The target is the ATPase subunit of phosphoribosylaminoimidazole carboxylase from Epsilonproteobacteria, possibly a single domain of it.

Target sequence: MKNSNLFEIEQLPQIDSEIFETLIKHKNVTVKKIISNTLKTPQTFVQEEDEFVVLLKGCAKIEINGEIKKLKAGDWLFIPANTTHTLIKTKKTAVWLAVYIY

Starting nanobody, numbered sequentially: QVQLVESGGGSVQAGGSLRLSCAASGNVSIISLLGWFRQGPGKEREGVASIGTRSGIPYYTDSVKGRFTISQDNAKNTIYLQMNSLKPEDTAMYFCAGQSGPRYNLFNPGYFGYWGRGTQVTVSS

Computed backbone of the complex, before any changes:
């Protein structure tokens, strides 16, 4: 069988929505693939885990700690536990890899 | 296999107070965020307040900040919404809702997978 490929999109979520796929759940680490389809409505998230997230495809605009960050493919963020962040929008289809550490 | 059951709704006059409860049962350990939503007549369901079940950190929408307090009792798997200084605009069916984590949206109902049946709050002028 072929190796799994993070850039392959088998099912595109509806516009202004996201889908999540758990790739690994091991001890205190969860790794997820996230696909965001043209997010237009700002969404505020939080998690109780530390998060390392990288944008693999597309563009995104995120507000964290009062600072707006514009991300392109290859950019990453570390979001400490219990830090609210607002995904303001994504352009086209955005693909993310997120690692949650508890 | 999570059930959420609201209670404490009723009728009060403007300026009054009510306290809502939401008891969670079943596989409650999968729920990372619990919150309250409300839906007024002819309106869409909107977020009110949320609380991280492990952190205990509360979050509020602007319309209720300073008037409503969300809290939890982990021993009873229950969250509460203390509603003070009630206004006629607060009249709505109030729903308890939950998300499993790790990533959760504070107030978008489309991200909440577990819902109670609701409890009616009516505020008369």
């Amino acid at each position: 069988m072929k190796n799994s490929n993070l850039f392959e999109i088998e099912q595109l979520p509806q516009i202004d929505s996201e889908i999540f796929e758990t790739l690994i759940k091991h001890k205190n680490v969860t790794v997820k693939k996230i696909i965001s389809n043209t997010l237009k409505t700002p969404q505020t998230f939080v998690q109780e885990e530390d998060e390392f997230v990288v944008l693999l495809k597309g563009c995104a605009k995120i507000e964290i700690n009062g600072e707006i960050k514009k991300l392109k493919a290859g950019d990453w963020l570390f979001i400490p536990a219990n830090t609210t962040h607002t995904l303001i929008k994504t352009k086209k289809t955005a693909v993310w890899l997120a690692v949650y550490i508890y | 296999q999570v059930q959420l059951v609201e209670s404490g709704g009723g009728s009060v006059q403007a300026g009054g107070s009510l306290r809502l409860s939401c008891a969670a049962s079943g596989n409650v350990s999968i729920i990372s965020l619990l919150g309250w939503f409300r839906q007024g007549p002819g309106k869409e369901r909107e977020g009110v307040a949320s609380i991280g079940t492990r952190s205990g950190i509360p979050y509020y929408t602007d319309s209720v900040k300073g008037r409503f307090t969300i809290s939890q009792d982990n021993a009873k798997n229950t969250i509460y919404l203390q509603m003070n200084s009630l206004k006629p605009e607060d009249t709505a069916m109030y729903f308890c809702a939950g998300q499993s984590g790790p990533r959760y949206n504070l107030f978008n109902p489309g991200y909440f997978g577990y819902w109670g049946r609701g409890t009616q709050v009516t505020v008369s002028s």

All structures and statements about binding here come from computation, not from experiment.

The first trial makes the substitution S32->G in the nanobody's CDR1, and the modelled interaction gets much stronger. Serine and glycine both only graze target E48, so the contacts do not explain the gain. Glycine may give the loop useful freedom. This design becomes the incumbent, the best so far.

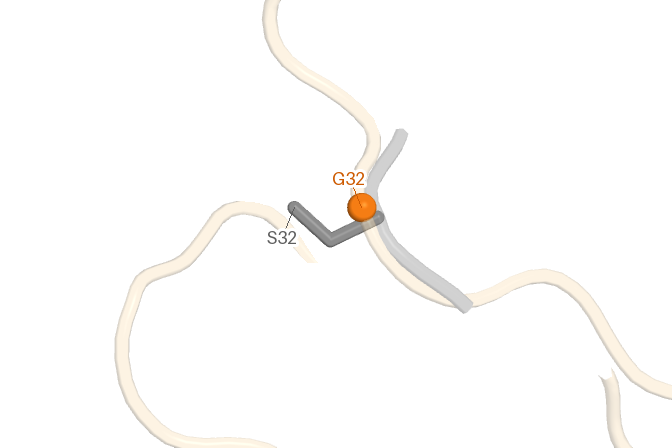
S32->G, with no target residue near enough to draw; close-ups show old side chains in gray, new ones in orange and target residues in blue. These views use one predicted model apiece and draw its polar contacts as dashes; a bond that most other predictions lack is treated as absent in the text.

Trial 2 combines Y59->R in CDR2 with R103->Y and Y111->N in CDR3, and is far less likely to bind, by the model. In the incumbent, Y59 lies against target V46 and T84, while R103 forms a salt bridge and Y111 a hydrogen bond with target E18. The variant has no reliable pose. Losing the charge pair is a plausible cause, but the three effects cannot be separated.

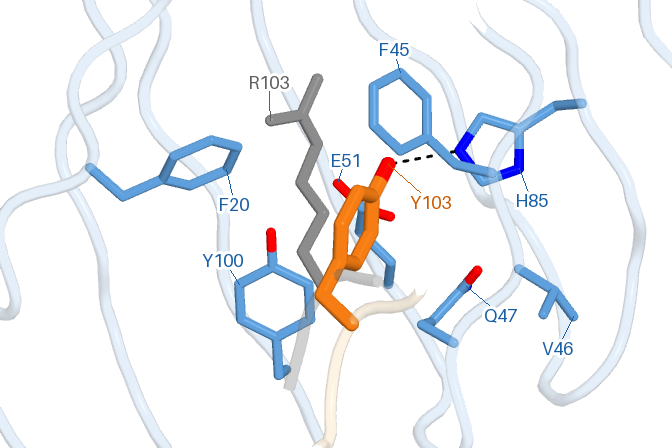
R103->Y among target residues including F20, F45 and Y100.

With S55->V in CDR2, trial 3 leaves the modelled interaction about as strong as before. The serine's backbone hydrogen bond to target E48 gives way to marginal contact with E48 and N82, which suggests that the bond is dispensable. The incumbent stays.

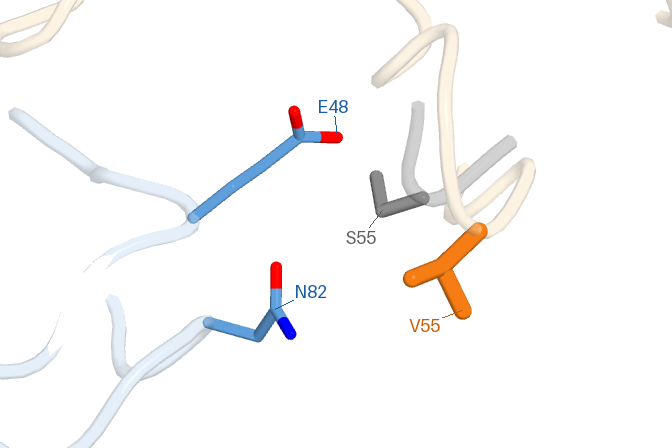
S55->V beside target E48 and N82.

Trial 4 introduces Y59->L together with G101->S and N105->R in CDR3. The modelled interaction gets much weaker, and the model cannot place the variant with confidence. The incumbent's N105 hydrogen-bonds to target Q43 and rests on F45, a spot where arginine may be too long, although either other substitution could be responsible.

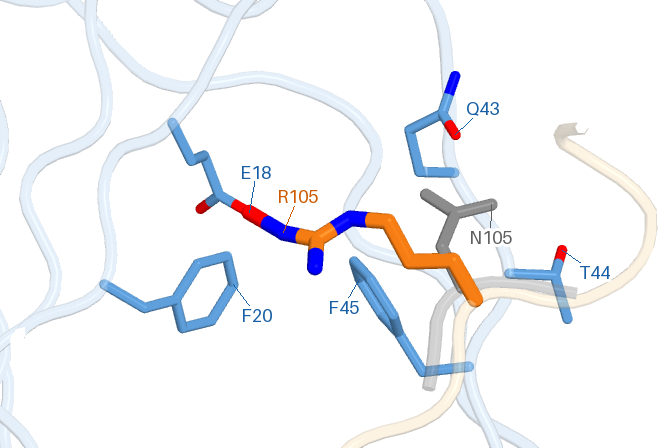
N105->R with target residues including Q43, T44 and F45.

G52->N in CDR2 makes trial 5 less likely to bind, by the model. Like glycine, asparagine hardly reaches target E48. Nanobody P102 gains a backbone bond to E48 but leaves target K32, and R54 and S55 lose their backbone bonds to E48. The polar side chain appears to shift its neighbors without contributing a contact itself.

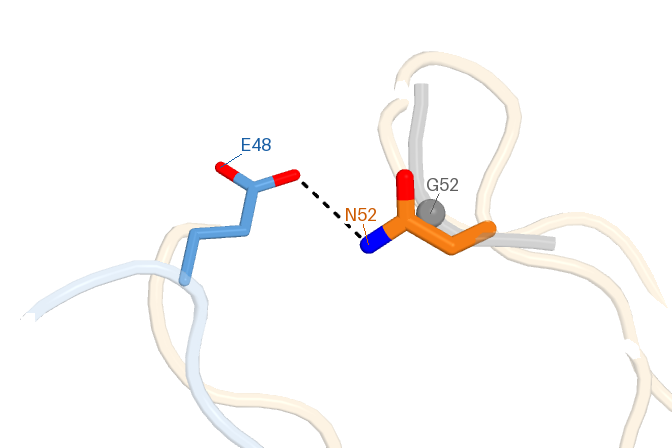
G52->N near target E48.

Trial 6 pairs G52->L with I57->R, also in CDR2, and the modelled interaction gets stronger. Leucine packs against target V46 and E48, plausibly filling space that glycine left empty. Arginine keeps isoleucine's contact with target N82 and adds a hydrogen bond to its backbone. Nanobody R54 loses its backbone bond to E48, and Y59 leaves V46. Neither substitution can take sole credit, and both enter the incumbent.

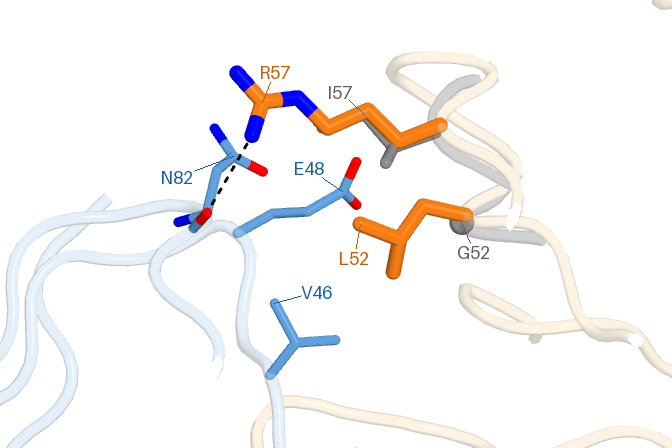
G52->L and I57->R with target V46, E48 and N82.

In trial 7, L106->N in CDR3 leaves the nanobody far less likely to bind, by the model. Leucine packs on target T44 and pairs with it backbone to backbone, whereas asparagine only brushes T44 and V46. Although the two side chains are similar in size, the polar one apparently cannot hold this stretch against the target strand.

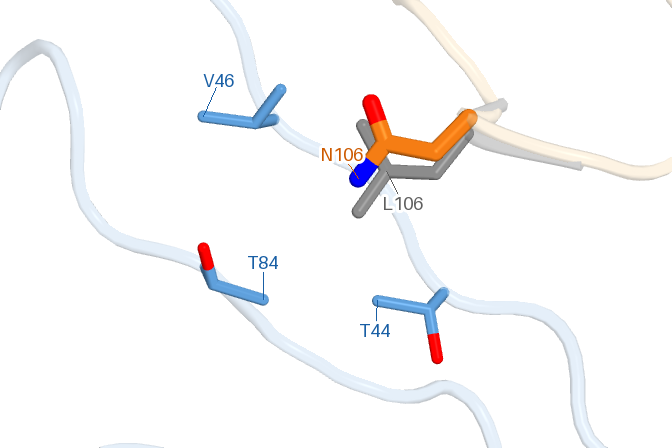
L106->N beside target T44, V46 and T84.

The modelled interaction gets much weaker with G101->L in trial 8. Both residues make only slight contact with target K32, so the contacts offer no explanation. CDR3 may need a backbone shape here that glycine adopts most easily.

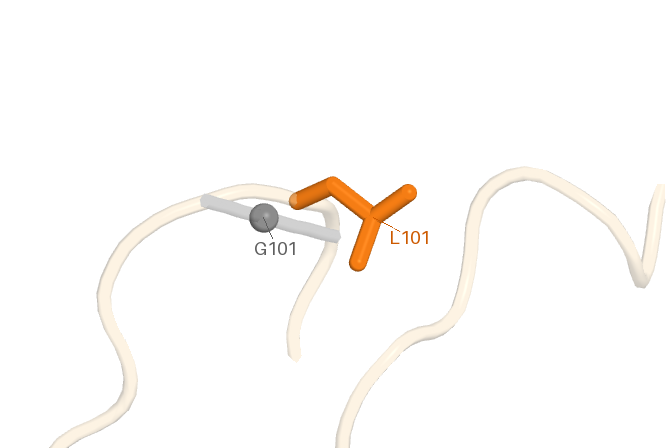
G101->L, with no target residue near enough to draw.

Trial 9 carries S55->A, L106->K and Y111->F and is far less likely to bind, by the model, with no dependable pose. Lysine puts a charge where leucine packed on target T44, and phenylalanine lacks the hydroxyl suited to bonding with target E18. Given trials 3 and 7, position 106 is a likelier cause than position 55.

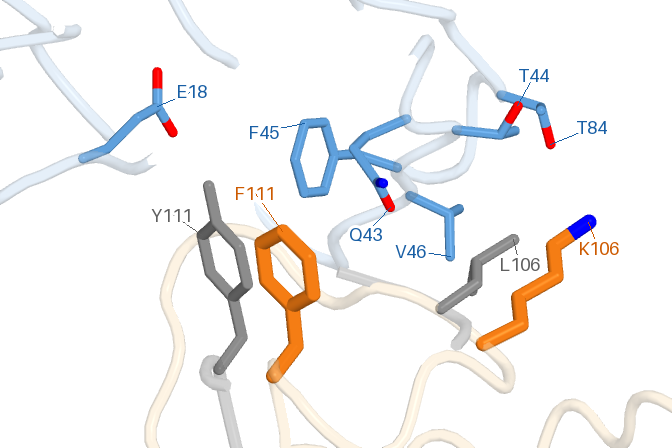
L106->K and Y111->F with target residues including E18, T44 and F45.

In trial 10, S55->V joins P102->I and G110->L in CDR3, and the modelled interaction gets stronger. Proline lay against target K32 and Y100. Isoleucine instead meets T30, E49 and Y100 and makes a backbone bond with E48. L110 reaches target S17, where glycine had no lasting contact. Nanobody Y104 also gains packing and a hydrogen bond at E48, as L52 leaves that residue. Since S55->V alone was neutral earlier, the CDR3 pair probably supplies the gain. All three pass into the incumbent.

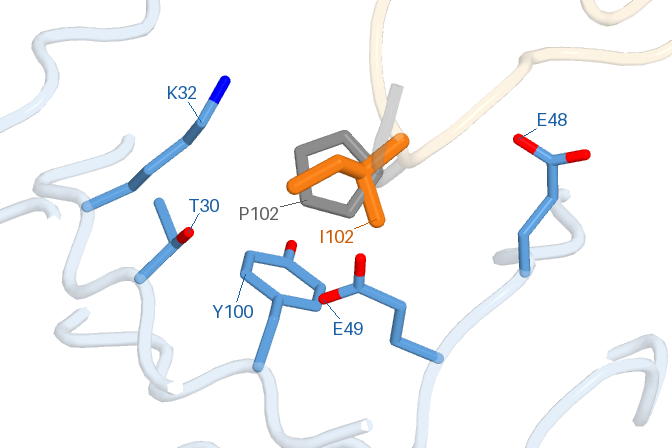
P102->I with target T30, K32, E48, E49 and Y100.

Trial 11 changes CDR3 through G101->Y, Y104->E and N108->K. By the model, binding becomes far less likely, and no trustworthy pose emerges. The incumbent's Y104 engages target V46 and E48, while N108 hydrogen-bonds to target Q43 and the D16 backbone. Glutamate could be repelled by E48, but losing G101 or N108 might matter as much.

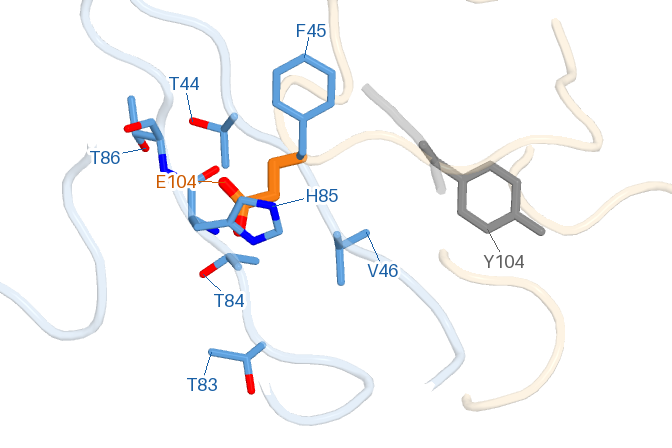
Y104->E, laid onto the incumbent's pose, with target residues including T44, F45 and V46.

With L106->M in trial 12, the modelled interaction gets much weaker. Methionine keeps the backbone bond and packing at target T44 and adds V46, while nanobody I102 loses target T30. These small changes hardly account for so large a drop. The site may require leucine's branched shape as well as its nonpolar character.

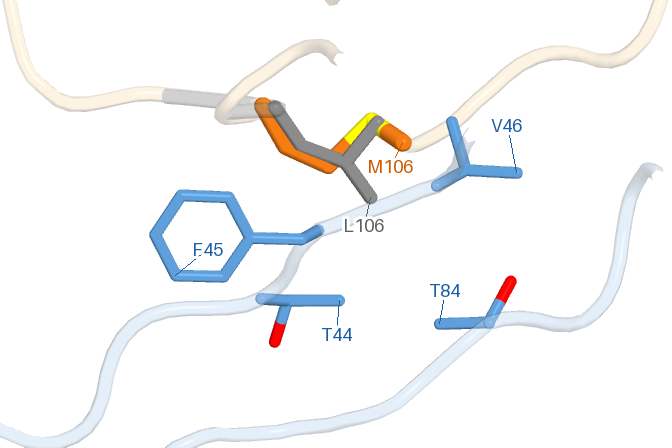
L106->M with target T44, F45, V46 and T84.

R57->T, Y104->F and L106->F make trial 13 far less likely to bind, by the model. Threonine loses the bond to target N82, and F104 keeps its packing but not the hydrogen bond to target E48. F106 spreads across target T44, V46 and T84, and I102 again leaves T30. The wider packing does not rescue the combination, though no single cause is isolated.

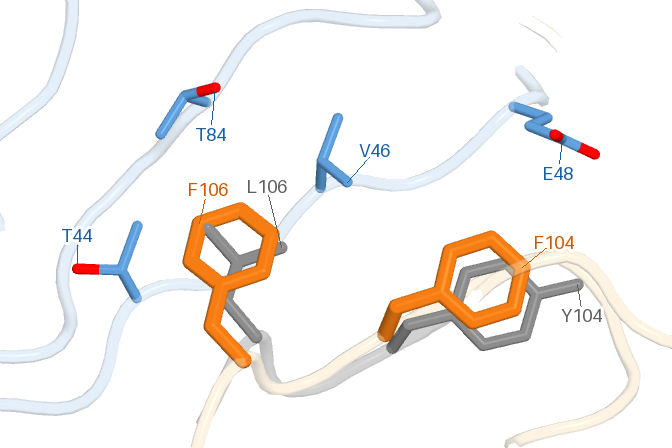
Y104->F and L106->F with target T44, V46, E48 and T84.

Trial 14 makes L52->F, I102->E and L110->V, and the modelled interaction gets much weaker. Without a credible pose, any explanation rests on the old contacts. Glutamate would sit by the like-charged target E48 and E49, phenylalanine might crowd target V46, and valine might fall short of target S17.

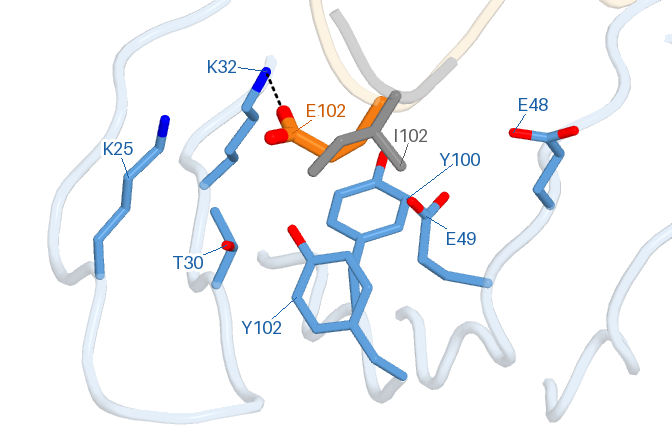
I102->E among target residues including T30, E48, E49 and Y100.

The model rates trial 15, L52->M with N108->T, far less likely to bind. Methionine keeps target V46 and adds E48, but threonine loses asparagine's hydrogen bonds to target D16 and Q43. Nanobody Y111 picks up a bond to Q43, yet both it and L110 come away from target S17. This loosening points toward position 108, without clearing methionine.

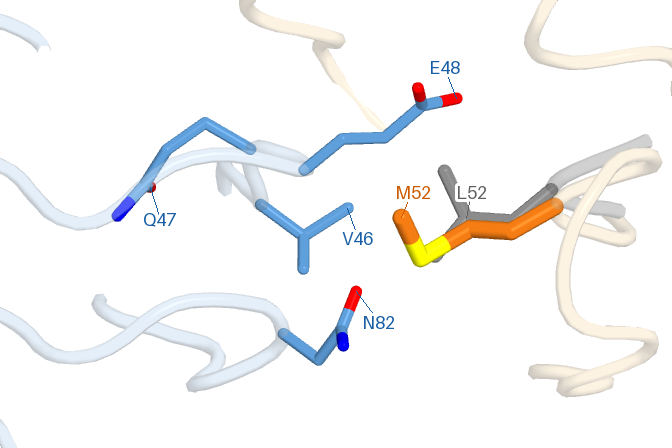
L52->M with target V46, Q47, E48 and N82.

In trial 16, G32->R and L52->G make the modelled interaction much weaker. Arginine forms salt bridges with target E48 and E49, but glycine gives up the packing on target V46. Nanobody R57 and I102 also lose their bonds to the backbones of target N82 and E48, respectively. The new charge pairs seem not to make up for these losses.

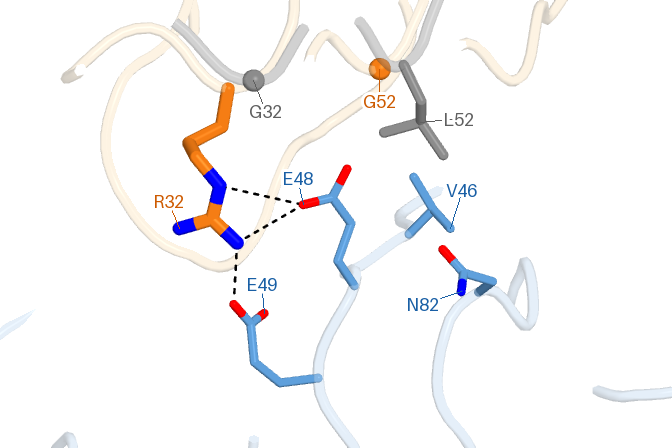
G32->R and L52->G with target V46, E48, E49 and N82.

The best design overall is that of trial 10, carrying S32->G, G52->L, S55->V, I57->R, P102->I and G110->L. Its predicted interface is confident, and by the model it is far more likely to bind than the starting nanobody.

Final sequence: QVQLVESGGGSVQAGGSLRLSCAASGNVSIIGLLGWFRQGPGKEREGVASILTRVGRPYYTDSVKGRFTISQDNAKNTIYLQMNSLKPEDTAMYFCAGQSGIRYNLFNPLYFGYWGRGTQVTVSS

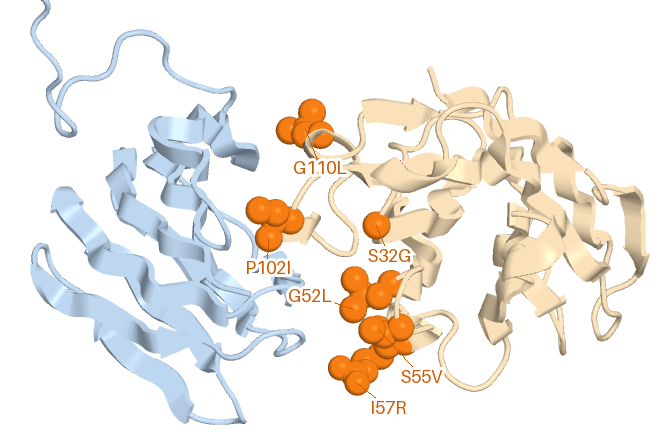
The final complex, with the target in pale blue, the nanobody in pale orange and side chains that differ from the start as orange spheres.

The predictions favor a binder whose CDR3 runs along target residues 44 to 48, with backbone bonds from L106 to T44, Y104 to V46 and I102 to E48. Around this core, nanobody R103 supplies a positive charge for target E18, and Y111 offers a ring for target F20 and F45 and a hydrogen bond for E18. The amides N105 and N108 bond to target Q43, and the Y104 hydroxyl suits target E48. The favored additions are medium-sized nonpolar side chains at nanobody positions 52, 102 and 110, plus an arginine at 57 that reaches the target N82 backbone. Most of these preferences rest on combined substitutions.

The clearest single-position evidence supports glycine at nanobody positions 32 and 101 and leucine at 106, where even methionine is strongly disfavored. Position 55 accepts serine or valine. The predictions argue against asparagine at 52 and, less directly, against acidic residues near target E48 and E49 or trading established packing and backbone bonds for extra salt bridges.